Shaping a minibinder against ArsD

The binder covers a patch of ArsD where isoleucine, leucine, phenylalanine and proline side chains from helices and loops form a greasy surface, interspersed with polar groups. The target is the arsenite efflux transporter metallochaperone ArsD from an unclassified Clostridium, and the binder is a helical protein of 70 residues. Nothing here is measured; every structure and every effect on binding is a model's prediction.

Target sequence: MISVEIFETVTCCSGGLDKELLRVSSAINNLKQEGIAITRHNLSKDPQAFIDNKIINEYIQANGIEDLPITIVNDKIVKLDQYPTLSDFSEWFEITIDASSEESSGEGCSCGCK

Starting binder: NFFLRMLMIEKSEEVLRAILKQSQFTVSDSDFEYLLRELRMSVIENGIETETRLRYAARFVVHELKKANN

Backbone model:
């Protein structure tokens, strides 16, 4: 089973990233229903996860947090300064993801700015 | 541990200056005081008792200010 971890800052809806974040959140929810493990770690809410993960902690010590969001797949950094795309998820898990279906079933507000 | 949190509060200024230097980010005196206040509040609110945790908090408040200014 492939493990995907996304390390990110809590960024409330800021322009174009708002739409991408909604798409990613919808895709993650659909993947969870298929039993696929994707974990999100928010720096402001869960800084301990950053400290506990040697790969991320060492990266941040050397480079700072300007390259967040960072995606780790099976303990290897595969994305820097961007969220995974739907194509990335499809490739990693060998499945097909329909973005329009995910939009219609999206969470109430995936961008909780409070 | 109260002693460790007070130590982190006292270390906050030097840590913040180190992070700003590493990031090559120059701030006004008023922005620096703002960052220092935010960092010290985070130490209190989140119970920051290690320098590693203090550095993460400092990086976060600097990042948020850079984003707000740009």

At the start, the binder meets the target with its third helix, through Thr52, Arg53, Tyr56, Arg59, Phe60, His63 and Lys66. Each candidate is made from, and compared with, the best design so far, called the parent.

1. Binder Arg53 rests against target Pro47 and Ile51, and binder Phe60 against target Leu43 and Ser44. Would R53T/F60R make the binder hold the target any differently from the parent? Yes, far more weakly, the model predicts. The candidate has no reliable placement on the target. Putting a charge against leucine may be costly, but either change could be responsible.

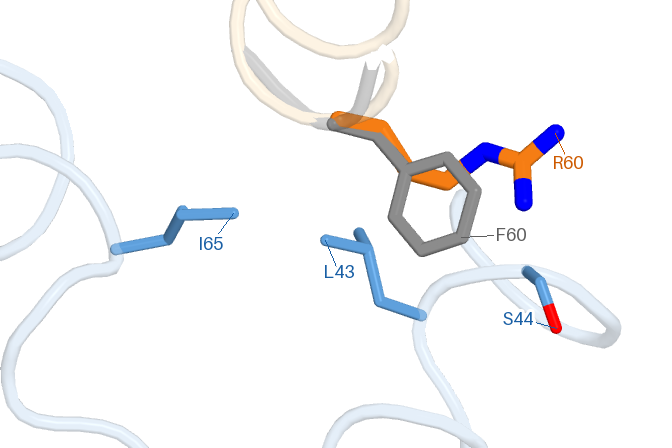
F60R overlaid on the parent's pose near target Leu43, Ser44 and Ile65, with the old side chain gray, the new one orange and target residues blue. Throughout, dashed lines are the polar contacts of just the one model drawn; the discussion ignores those that don't recur across predictions.

2. Binder Thr52 touches target Ile51. What does T52M do to affinity? It raises predicted affinity, and this candidate becomes the parent. Met52 keeps the contact with target Ile51 and also reaches Gln61. Elsewhere, binder His63 picks up target Thr9, while binder Arg59 loses target Gly64. The longer, flexible, nonpolar side chain probably covers surface that threonine cannot reach.

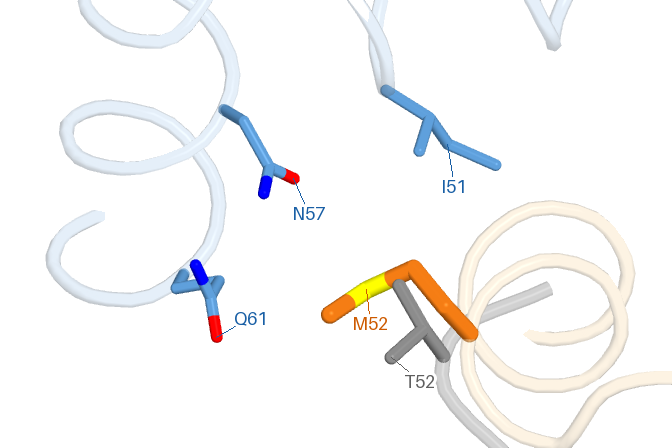
T52M beside target Ile51, Asn57 and Gln61.

3. In the new parent, binder Arg53 leans on target Ile51, and binder Phe60 still meets target Leu43 and Ser44. Is R53H/F60H harmful or helpful? Very harmful, according to the prediction. The model cannot settle on a bound arrangement, so there are no new contacts to read, and this pair alone cannot show which histidine is the trouble.

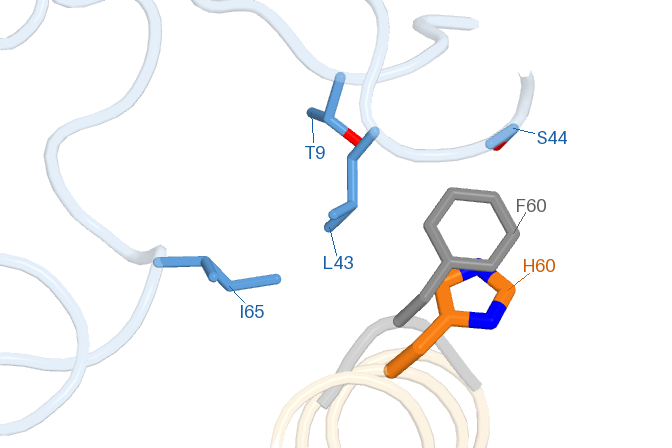
F60H among target Thr9, Leu43, Ser44 and Ile65.

4. What happens to binding with F60H alone, replacing the binder ring that lies on target Leu43 and Ser44? Predicted binding gets much weaker. No dependable complex forms, so this change is enough to account for candidate 3. Histidine is smaller and more polar than phenylalanine, and probably makes a poorer partner for leucine.

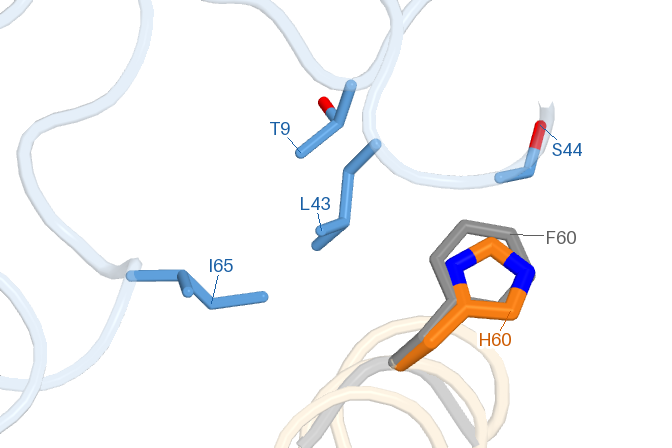
F60H on the parent's pose, with target Thr9, Leu43, Ser44 and Ile65.

5. Binder His63 sits against Thr9 and Ile65, both in target loops. Does H63D leave the binder holding the target better or worse than the parent? Far worse, in the model. Its position on the target becomes uncertain. Aspartate probably gives up the ring's packing, and its negative charge may be unwelcome near target Glu66.

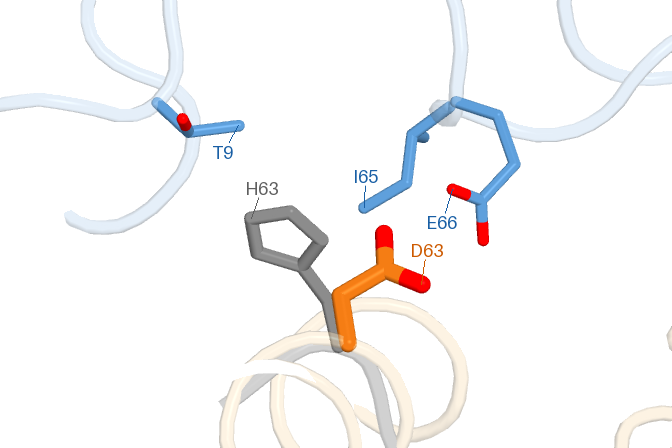
H63D on the parent's pose, with target Thr9, Ile65 and Glu66.

6. Binder Tyr56 nestles among target Leu43, Phe50, Ile51, Asn57 and Ile60 and hydrogen-bonds to Asn57, while binder Lys66 forms a salt bridge with target Glu66. Would swapping in Y56F/K66A be an upgrade? No, a large predicted downgrade. No convincing bound structure emerges. The pair removes both the tyrosine hydroxyl and the lysine charge, and their costs cannot be separated.

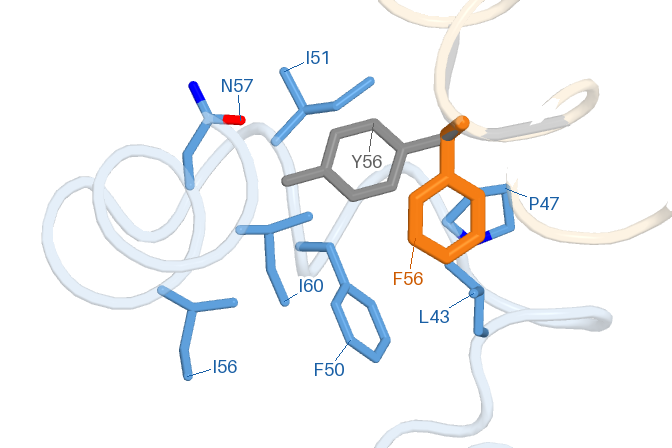
Y56F on the parent's pose, amid target Leu43, Phe50, Ile51, Asn57 and Ile60.

7. Binder Arg53 contacts target Ile51. Would R53D bind any differently from the parent? Yes, it is predicted to bind much more weakly. The model finds no clear way to dock it. Arginine can lay its hydrocarbon stem against isoleucine while keeping its charge in water, whereas short aspartate probably holds its charge too near the greasy surface.

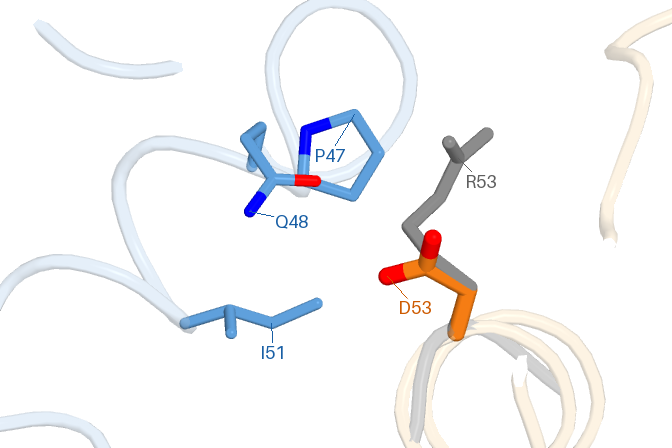
R53D on the parent's pose, with target Pro47, Gln48 and Ile51.

8. Gln22, in the binder's first helix, hydrogen-bonds to the backbone of target Gln61, and binder His63 touches target Thr9 and Ile65. What does Q22N/H63Q do to affinity? It sharply reduces computed affinity. The complex is no longer well defined. Asparagine may fall short of the backbone, or glutamine may pack less well than a ring, or both.

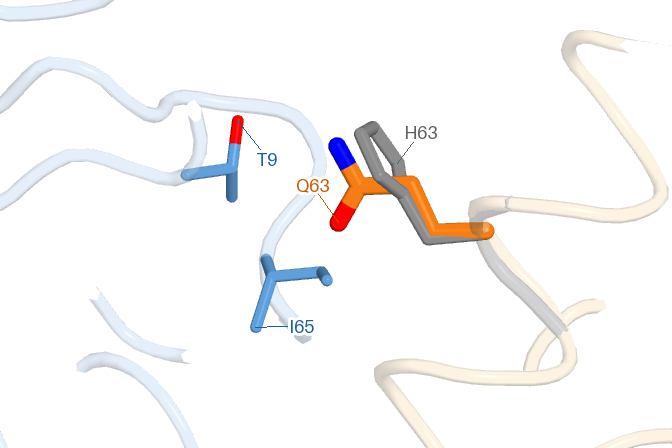
H63Q on the parent's pose, beside target Thr9 and Ile65.

9. Binder Arg59 lies against target Ile65. Is R59N harmful or helpful? Harmful, it appears from the model. Asn59 only grazes target Gly64 and Ile65. Binder Phe60 also loses target Leu43, and binder His63 loses target Thr9. The short side chain seems to lack the reach for this loop, which may loosen neighbouring parts of the interface.

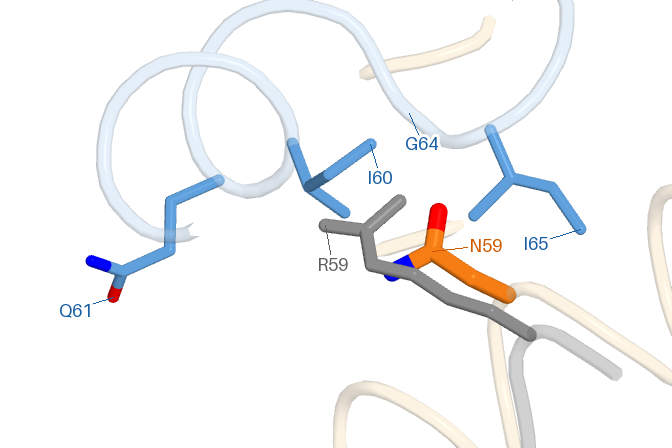
R59N near target Ile60, Gln61, Gly64 and Ile65.

10. What happens to binding with R53F, where the binder's arginine touches target Ile51? Modelled binding becomes far weaker. The binder has no trustworthy position, so contacts cannot explain the result. Phenylalanine would ordinarily suit isoleucine, but its rigid bulk may fit badly here, or the site may need some polarity.

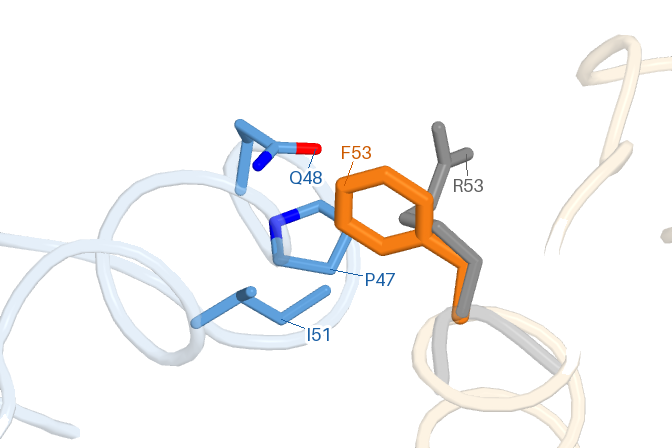
R53F on the parent's pose, with target Pro47, Gln48 and Ile51.

11. R53H replaces that same binder arginine beside target Ile51. Does it bind better or worse than the parent? Neither; predicted binding looks about equal, and the parent stays. His53 touches both Pro47 and Ile51 of the target. A compact polar ring apparently fits where phenylalanine and aspartate do not, which further points to F60H as the problem in candidate 3.

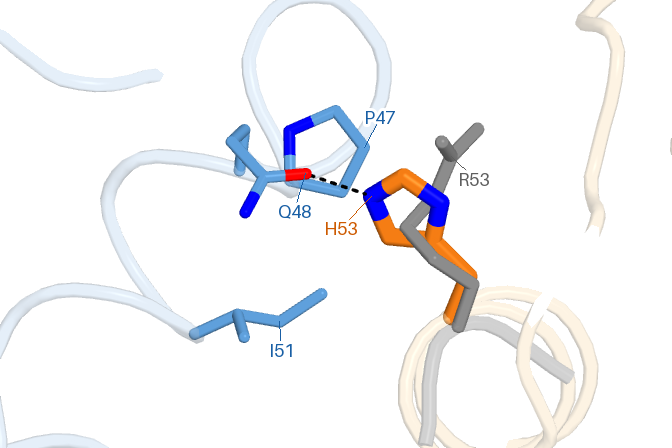
R53H beside target Pro47, Gln48 and Ile51.

12. Binder Gln22 bonds to the backbone of target Gln61, and binder Tyr56 sits in the target's hydrophobic cluster, bonded to its Asn57. Suppose Q22F/Y56W is swapped in: is that an upgrade? No, the model calls it a steep downgrade. No reliable complex results. Phenylalanine cannot make glutamine's hydrogen bond, and tryptophan may be too bulky, but neither change is tested alone.

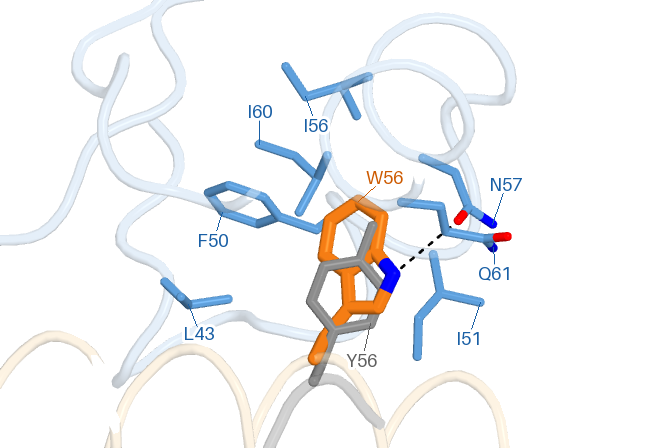
Y56W amid target Leu43, Phe50, Ile51, Asn57, Ile60 and Gln61.

13. Leu4, in the binder's first helix, has no lasting contact with the target, whereas binder Tyr56 meets the hydrophobic cluster and target Asn57. Would L4R/Y56F alter binding relative to the parent? Yes, it is expected to be far weaker. The docking is unresolved. Both candidates carrying Y56F fare badly, suggesting that the hydroxyl matters, although each has a second change.

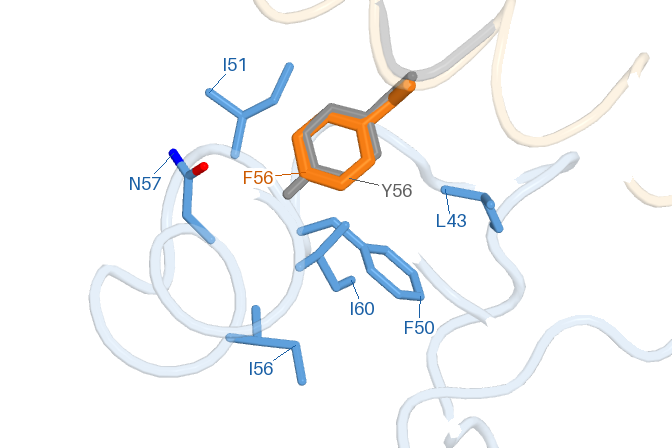
Y56F among target Leu43, Phe50, Ile51, Ile56, Asn57 and Ile60.

14. Binder His63 rests on target Thr9 and Ile65. What does H63R do to affinity? It greatly reduces predicted affinity. The model cannot place the binder with any certainty. Since aspartate also does poorly, the sign of the charge is unlikely to be the whole explanation; this spot probably prefers a compact, largely neutral side chain.

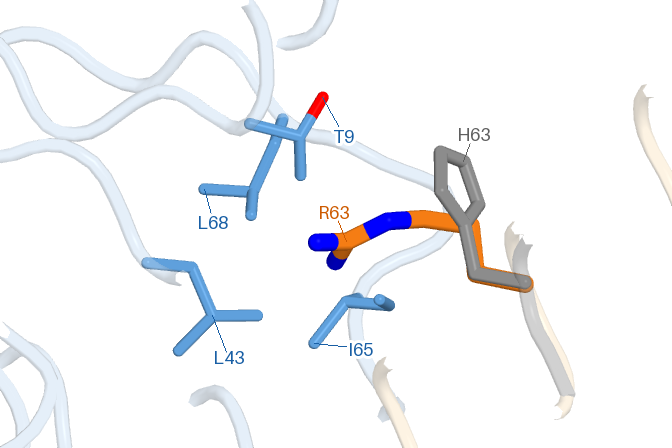
H63R on the parent's pose, with target Thr9, Leu43, Ile65 and Leu68.

15. Is R59E, which reverses the charge of the binder residue lying on target Ile65, harmful or helpful? Very harmful, by the model's estimate. Glu59 still touches target Ile65, so the contacts do not explain the loss. One possibility is that a carboxylate sits badly near the target's backbone carbonyls and Glu66.

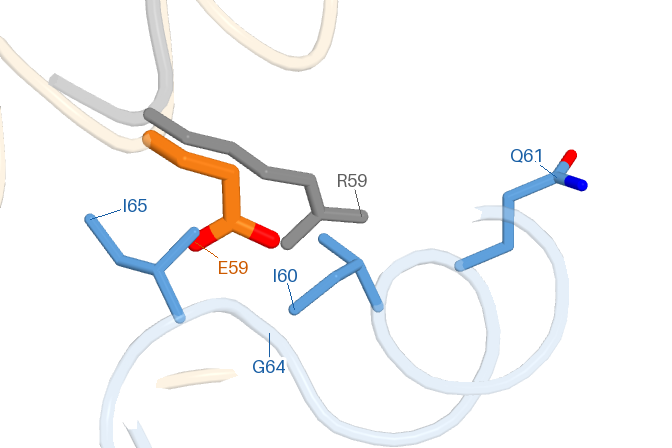
R59E near target Ile60, Gln61, Gly64 and Ile65.

16. Binder Arg53 meets target Ile51, and binder Phe60 covers target Leu43 and Ser44. What happens to binding with R53F/F60I? It weakens greatly in the prediction. No clear binding arrangement remains. R53F is already damaging by itself, so this candidate says little about whether isoleucine can stand in for Phe60.

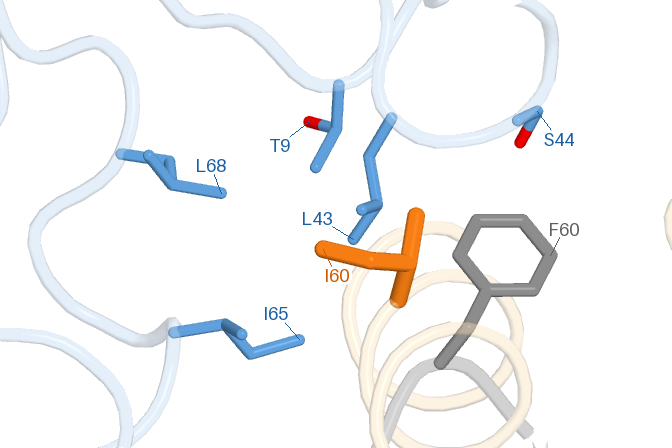
F60I among target Thr9, Leu43, Ser44, Ile65 and Leu68.

17. Binder Met52 spans target Ile51 and Gln61. Does M52K leave binding better or worse than in the parent? Much worse, as computed. The binder loses its well-defined seat. Lysine is also long and flexible, so reach alone seems insufficient; its charged tip is probably costly where methionine offers a nonpolar end.

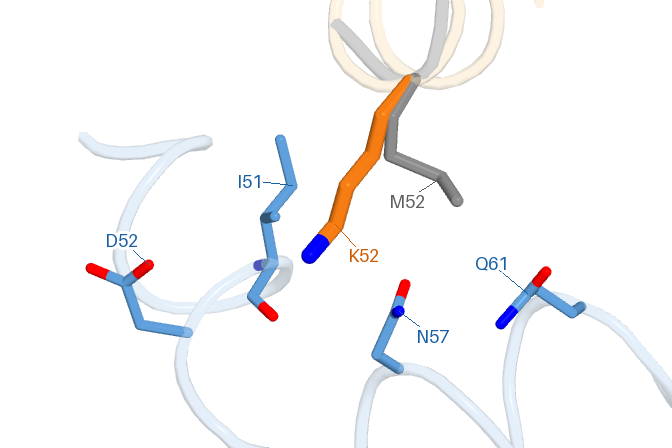
M52K on the parent's pose, with target Ile51, Asp52, Asn57 and Gln61.

18. Binder Leu4 makes no consistent target contact, while binder His63 touches target Thr9 and Ile65. Would L4R/H63A be an upgrade? No, a predicted downgrade. Arg4 likewise finds no regular partner, Ala63 keeps only target Ile65, and binder Arg59 regains target Gly64. Losing the contact with target Thr9 may be the cost, though L4R could contribute. The drop is milder than in candidate 13, hinting that Y56F adds to the damage there.

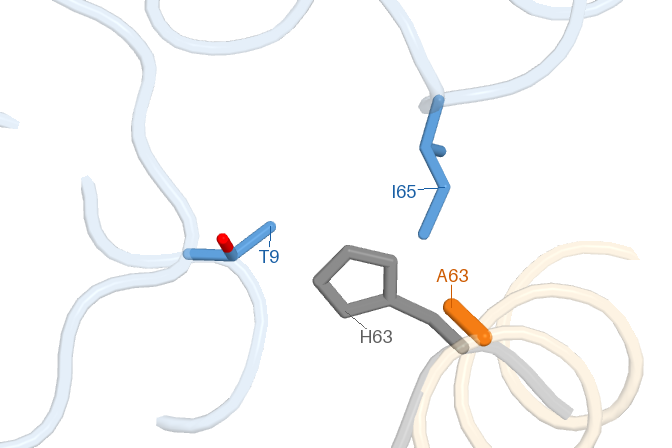
H63A beside target Thr9 and Ile65.

19. Binder Arg53 touches target Ile51, and binder Arg59 touches target Ile65. Would R53H/R59Y make the binder hold the target any differently from the parent? Yes, far more strongly, the model predicts, and both changes are kept. His53 meets target Pro47 and Ile51. Tyr59 lies across target Ile60, Gly64 and Ile65 and hydrogen-bonds to the Ile60 backbone, while binder Arg55 and Tyr56 gain hydrogen bonds to target Gln61. Because R53H alone is about neutral, R59Y probably supplies most of the gain, its ring covering the loop and its hydroxyl anchoring it, though the changes may cooperate.

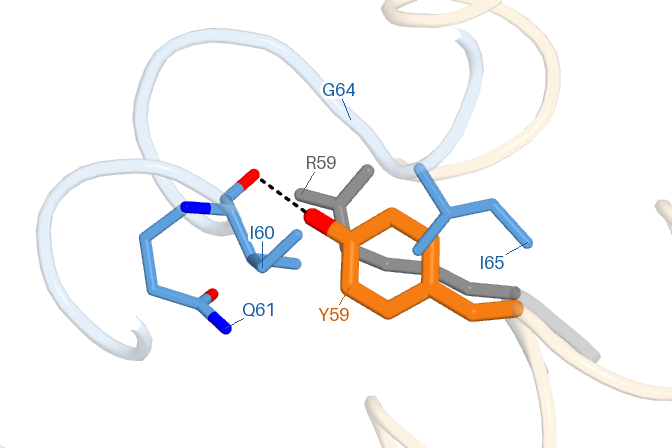
R59Y near target Ile60, Gln61, Gly64 and Ile65.

The best design overall is candidate 19, which carries T52M/R53H/R59Y and is predicted to bind far better than the starting binder, with a well-defined interface.

Final binder: NFFLRMLMIEKSEEVLRAILKQSQFTVSDSDFEYLLRELRMSVIENGIETEMHLRYAAYFVVHELKKANN

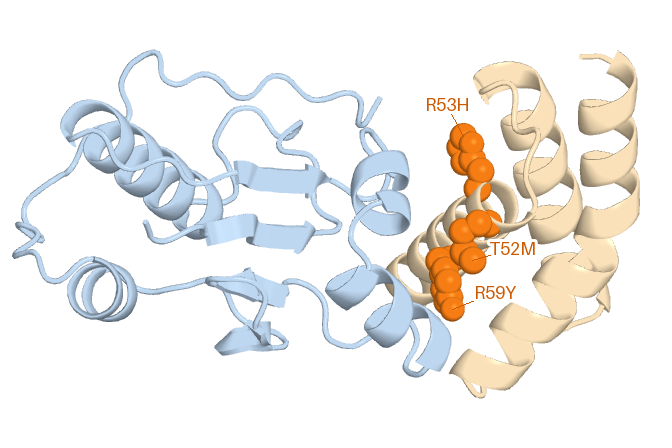
The whole final complex, with the target pale blue, the binder pale orange and the side chains that differ from the start as orange spheres.

The predictions favor a binder helix that lays aromatic and nonpolar side chains over the target's greasy patch and secures them with hydrogen bonds. Binder Tyr56 occupies the centre, bonding to target Asn57 and Gln61. Binder position 59 does best with tyrosine, which offers both broad packing and a bond to the target backbone. Position 60 favors a hydrophobic ring against target Leu43, and position 52 a long, uncharged side chain such as methionine over target Ile51.

Around this core, binder position 53 accepts arginine or histidine, and histidine is the best residue tried at 63. The polar links from binder Gln22 and Arg55 to target Gln61, and from binder Lys66 to target Glu66, are present in the best design, though their separate worth is untested.

The predictions argue against lysine at binder position 52, aspartate or phenylalanine at 53, asparagine or glutamate at 59, histidine at 60, and aspartate or arginine at 63. Replacing Tyr56 also looks risky, on the evidence of paired changes only. Across this face, they disfavor introducing a charge where the binder presses on the target's hydrophobic side chains.